Interviewer: The target is a thioesterase domain-containing protein from Mycobacterium simiae: MGRLGTGEAMNDETDADGVKKFVEKCQVYFDDLDAFGMFYHGRYLALIDRAFFACVWRLGFTPGHEDLHQVVRETNLVFIEPIRQIGDVDVIFWASRVGRSSALFDFVVKSAAGEHVRGSRSVIKFDPATGRSKPWGEKIRAVFDPGSDDPKQ

The starting design is a 93-residue minibinder: GVELVREKAFDEWVPDADGRPVRVTIYQAEASYDDDDDDDEVLNEAFDVFREALRRRGVDDLDPYNFILSFGPPDDDDDVGFAFLTVAVPRRR

Modelled complex:
């Protein structure tokens, strides 16, 4: 991927256990805040969606790639400190499990003020034509589960 | 049932498959639903509501684009749940 203007915020790392962690800088806009000037709790999901799309597109996924048709049925969030100001936050995420048609992503949202949210969400690949789940393709596995030792999928 | 409560659109610049910057319009929609019904019924109704909202914005079909539909964590008010759709539409400029 080229380093055109968008690459300056890319701090992806592989940790000591071989887990790839992805970092996306996302902008909090004024209308993300509630009437009390605080980031509304449910909108963390929308923020994580934006981070996920930005990440996979810089990694070469195309619009309409079927692996990017997803439903999130289960989310667990731990709220640490509300976001109170517009500006940049970092969304850090990684896959803790990649199954046949599902995956578990963990994430942390933080800013210069500190950590705001930790959590996880369970996603399934969803086929909108049939209304059913569908197995992940090779590209998503190469990105999020590159060290899989299972010779059968 | 499922009721649209908010939507917005904004642009971001992201690299395409060739590494060139592309302007992408991000559509985000939020809906509320009663906590009473089967999860699959809520899911299907949420897609119907969201597809109609996007059709009004000129997005006739989700298949050409990336999308994620999410159900938020429960609010302290256990009468109401929230669903969210994010769709990313690349623009030609």

Where do they meet?

Designer: The binder's third strand pairs with the target's backbone from L68 to V72. Its sheet covers a target helix bearing charged R43, D49 and R50 and aromatic F53 and W57, while its own helix meets target V71 and F126. All structures and outcomes here are computed, so experiments might show something different.

Interviewer: The first trial makes D40->N in the binder's helix and D63->N in a loop. D40 forms a salt bridge with target R73, and D63's backbone bonds to target H69. What is the predicted consequence for binding?

Designer: Decline. N63 keeps the backbone bond, but N40 offers R73 only a hydrogen bond, so lost charge attraction may be responsible. The starting design remains the current lead, the basis for each new comparison.

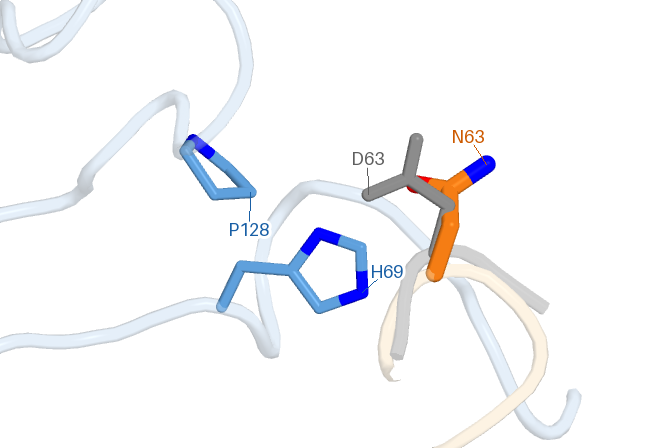
D63->N is shown near target H69 and P128, with the old side chain gray, the new one orange and target residues blue. Throughout, dashed lines are the polar contacts of just the one model drawn; the text counts only contacts that most of the models share.

Interviewer: Binder F10, on the first strand, rests against target Y29 and R50, while loop residue L62 grazes target H69. Do F10->Y and L62->F tend to improve or spoil binding?

Designer: They are predicted to spoil it badly. Y10 hydrogen-bonds to R50 in place of the old packing, F62 finds no lasting partner, and binder E12 loses its salt bridge to R50. The added hydroxyl may unsettle that cluster.

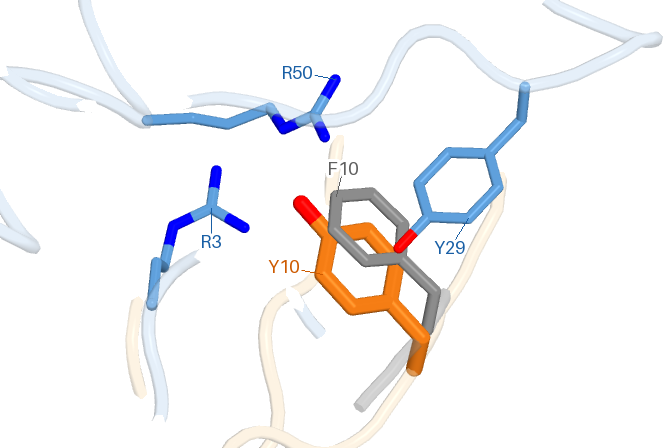
F10->Y is shown with target R3, Y29 and R50.

Interviewer: On the second strand, binder E30 pairs with target R43. On the third, L69 makes backbone bonds to target Q70 and V72. How do E30->I and L69->Q alter the interaction?

Designer: The modelled interaction is greatly diminished, with no reliable placement of the binder. Isoleucine cannot form the salt bridge, and polar glutamine may destabilize the pairing strand.

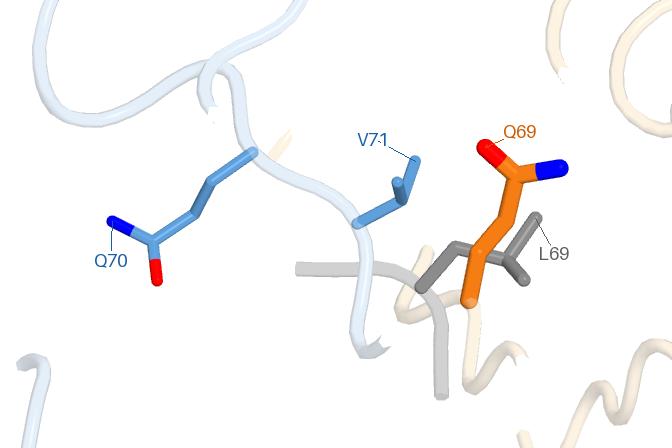
L69->Q is shown beside target Q70 and V71.

Interviewer: Binder L43, in the helix, touches target V71. Is L43->N deleterious when combined with F10->Y, beside target Y29 and R50?

Designer: Yes, severely, by prediction. Y10 retains packing against R50 alone. N43 loses contact, and binder D40 and F47 part from target R73 and V71 respectively, suggesting that a polar residue loosens the helix's hold.

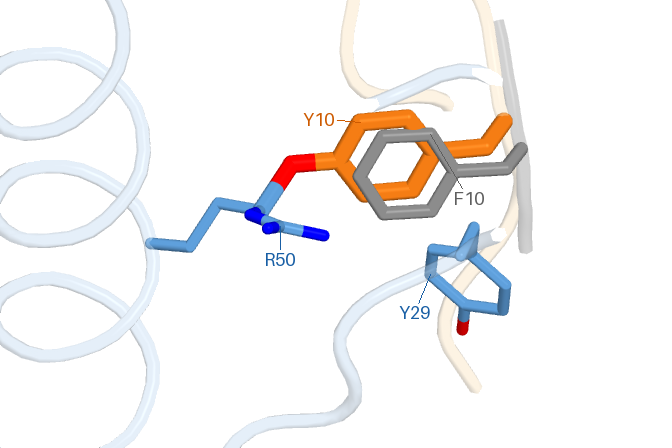
F10->Y is shown with target Y29 and R50.

Interviewer: At those same positions, facing target Y29, R50 and V71, what is the consequence of F10->M with L43->M?

Designer: A predicted decline. M10 keeps both partners, but M43 only skims target V71 and R73, and binder E12 loses its salt bridge. Flexible methionine may fit less snugly despite being hydrophobic.

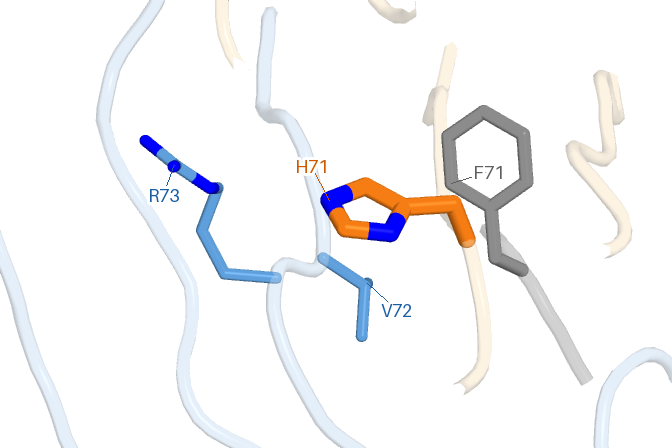
F10->M is shown with target Y29 and R50.

Interviewer: Binder R6, on the first strand, bonds to target D31 through both charge and backbone and lies against R43. Third-strand N66 touches target F53, W57 and L68. Do R6->S and N66->M improve or spoil binding?

Designer: That needs a step back, because the account above skips a trial and misplaces the methionine pair. Before that pair comes D63->H with F71->H, also made on the starting design. Binder D63 and third-strand F71 use their backbones to bond to target H69 and V72. Predicted binding is far weaker, with no dependable pose, so contacts cannot explain the loss. The methionine pair, F10->M with L43->M, follows it with the plain predicted decline already described, and neither is kept.

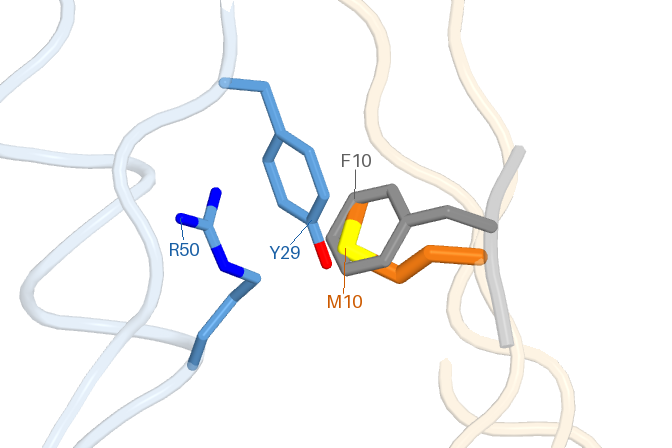
F10->M is shown beside target Y29 and R50.

Interviewer: And R6->S with N66->M, at target D31 and the aromatic patch: how do they alter the interaction?

Designer: It is sharply diminished in the predictions. S6 has no stable contact, while M66 keeps target F53 and L68 but not W57. Serine is probably too short to replace arginine's links to D31. The starting design is still the current lead.

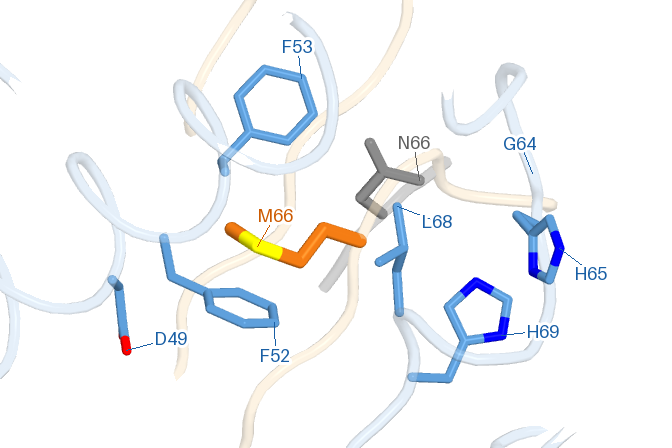
N66->M is shown among target residues including F52, F53 and L68.

Interviewer: Binder Q28, on the second strand, hydrogen-bonds to the backbone of target A46. Is Q28->E deleterious alongside N66->M, by target F53, W57 and L68?

Designer: No, the pair is predicted to be advantageous, and it becomes the current lead. E28 forms a salt bridge with target R50, although binder E12 loses its own. M66 touches F53 and L68 and adds a backbone bond to target P63. Both chemistries plausibly suit their surroundings, but neither substitution is isolated.

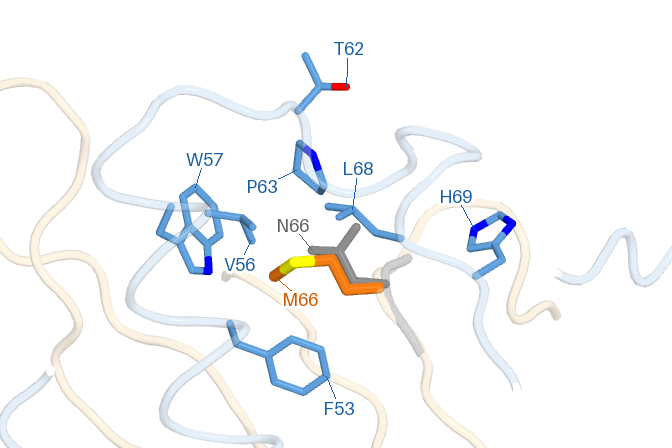
N66->M is shown among target residues including F53, W57, P63 and L68.

Interviewer: Binder L43 contacts target V71, and loop residue P64 shares a backbone bond with target G64. What is the consequence of L43->A with P64->V?

Designer: A steep predicted decline, leaving the pose uncertain. Alanine may leave a gap, and losing proline may relax the loop.

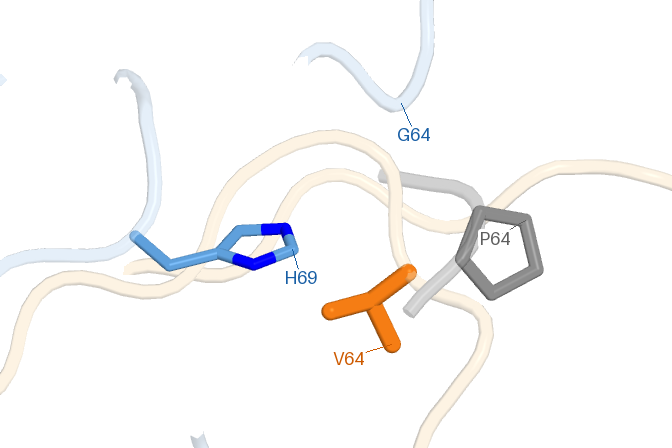
P64->V is shown near target G64 and H69.

Interviewer: First-strand K8 forms salt bridges with target D31 and D32. Third-strand F67 pairs with the target backbone at L68 and Q70 and touches H69 and P128. Do K8->R and F67->W improve or spoil binding?

Designer: They are expected to improve it, and both join the current lead. R8 keeps the bridges and adds packing against D31, while W67 keeps its contacts and adds packing against Q70. Binder E12 also regains target R50. The larger side chains may fill more space while preserving the chemistry.

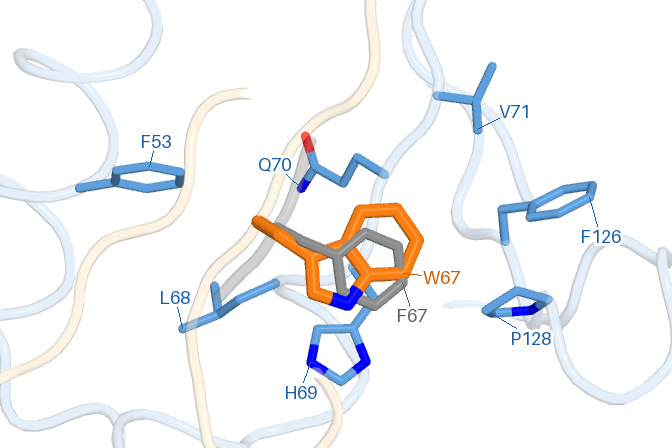
F67->W is shown among target residues including H69, Q70, F126 and P128.

Interviewer: Binder M66 lies against target F53, P63 and L68, and F71 pairs with target V72. How do M66->R and F71->Y alter the interaction?

Designer: The computed interaction is greatly diminished. R66 actually gains contacts, with target W57 and the F61 backbone, while Y71 touches target V71 but loses the backbone pairing. Burying a charge or fraying the strand could outweigh those gains.

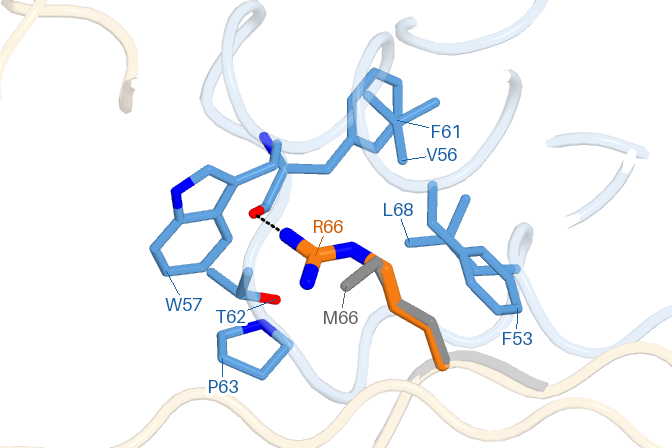
M66->R is shown among target residues including F53, W57, F61 and P63.

Interviewer: Binder E28 contacts target A46 and R50, and helix residue D39 brushes target R73. Is E28->K with D39->H deleterious?

Designer: Yes, strongly so in the predictions, and no trustworthy pose emerges. Lysine would probably turn attraction to R50 into repulsion.

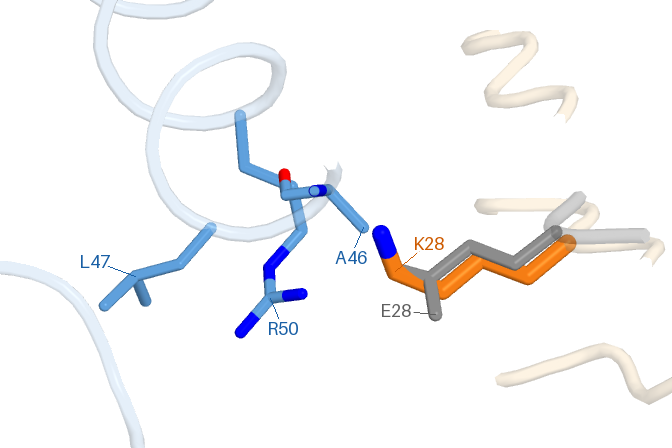
E28->K is laid onto the earlier design's pose, near target A46, L47 and R50.

Interviewer: In the binder's loops, A17 lightly touches target W57, R58 and G60, and Y65's backbone bonds to target H69. What is the consequence of A17->L with Y65->D?

Designer: A large predicted decline. The binder has no dependable placement, so contacts offer no explanation.

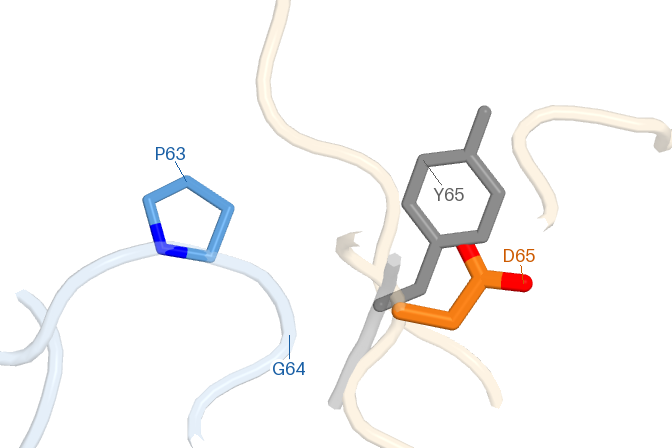
Y65->D is shown near target P63 and G64.

Interviewer: Binder R6 holds target D31, and L62 grazes target H69. Do R6->K and L62->H improve or spoil binding?

Designer: They spoil predicted binding considerably. K6 loses D31 and rests on target Y40, still near positive R43, while H62 has no steady partner. Charge alone may not replace arginine's reach and hydrogen bonding.

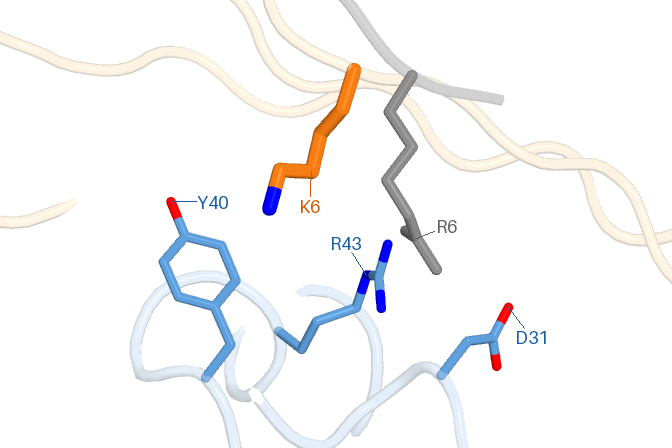
R6->K is shown with target D31, Y40 and R43.

Interviewer: Binder E30 bridges to target R43, and fourth-strand P90 sits against target W57 and P63. How do E30->L and P90->D alter the interaction?

Designer: It is much diminished in the model. Neither new residue keeps contact, probably because each mismatches its surroundings: a hydrocarbon beside a charge, and an acid beside a hydrophobic patch.

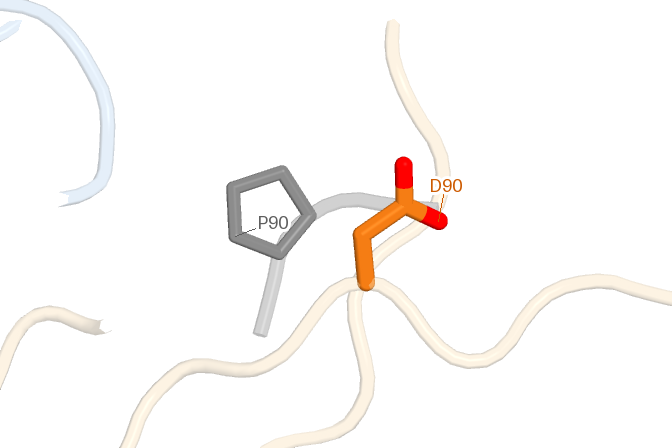
P90->D is shown with the old binder laid onto the new pose and no target residue close enough to draw.

Interviewer: Binder F47, in the helix, touches target V71, F126 and P128, and loop residue G72 skims target L45. Is F47->W with G72->N deleterious?

Designer: No, it is predicted to be about neutral, so the current lead stays. W47 keeps only P128 and N72 has no regular contact, but binder L69 and F71 now touch target V71, which may compensate.

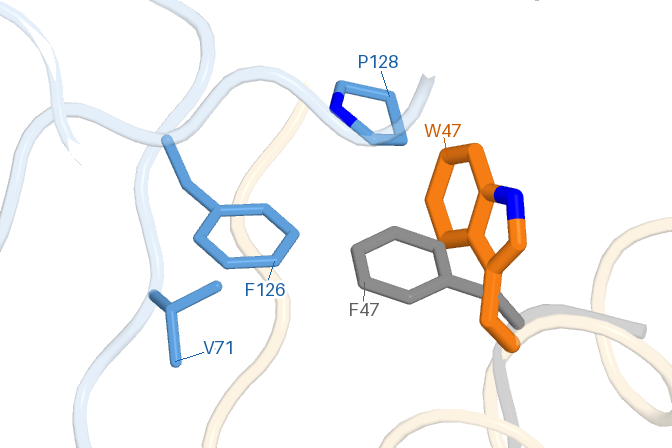
F47->W is shown with target V71, F126 and P128.

Interviewer: Binder R6 and R8 both bridge to target D31, and R8 also reaches D32. What is the consequence of R6->Y with R8->I?

Designer: A predicted decline. Y6 merely brushes target R43 and I8 has no lasting contact, so losing the salt bridges is the likely cost.

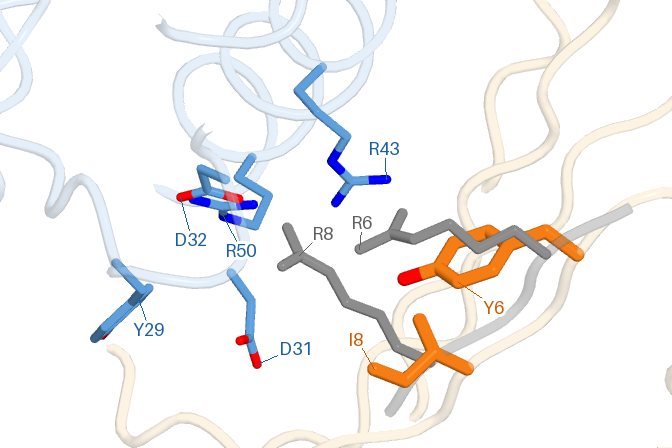
R8->I and R6->Y are shown with target Y29, D31, D32, R43 and R50.

Interviewer: Which design comes out best?

Designer: The one carrying K8->R, Q28->E, N66->M and F67->W, with a confidently modelled interface and far better predicted binding than the start: GVELVRERAFDEWVPDADGRPVRVTIYEAEASYDDDDDDDEVLNEAFDVFREALRRRGVDDLDPYMWILSFGPPDDDDDVGFAFLTVAVPRRR

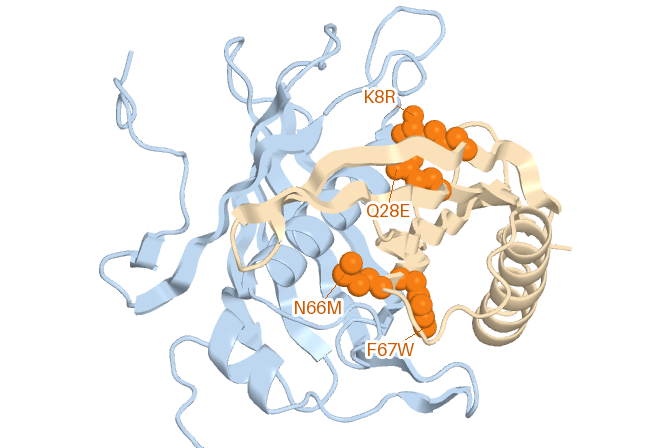
The final complex shows the target in pale blue and the binder in pale orange, with side chains that differ from the start as orange spheres.

Interviewer: What does this target want from a binder?

Designer: Substitutions come in pairs here, so individual preferences are inferences. The predictions favor an intact strand at binder positions 67 to 71, paired with target L68 to V72. Around it they favor hydrophobic side chains: methionine at 66, tryptophan at 67, leucine at 43, an aromatic at 47, phenylalanine at 10 and proline at 90.

They also favor matched charges: arginines at 6 and 8 for the target's D31 and D32 loop, glutamates at 12 and 28 for target R50, glutamate at 30 for target R43, and aspartate at 40 for target R73. They disfavor removing or reversing those charges, shrinking position 43, disturbing the pairing strand or the loop before it, and placing charges at 66 or 90, against the target's hydrophobic patch.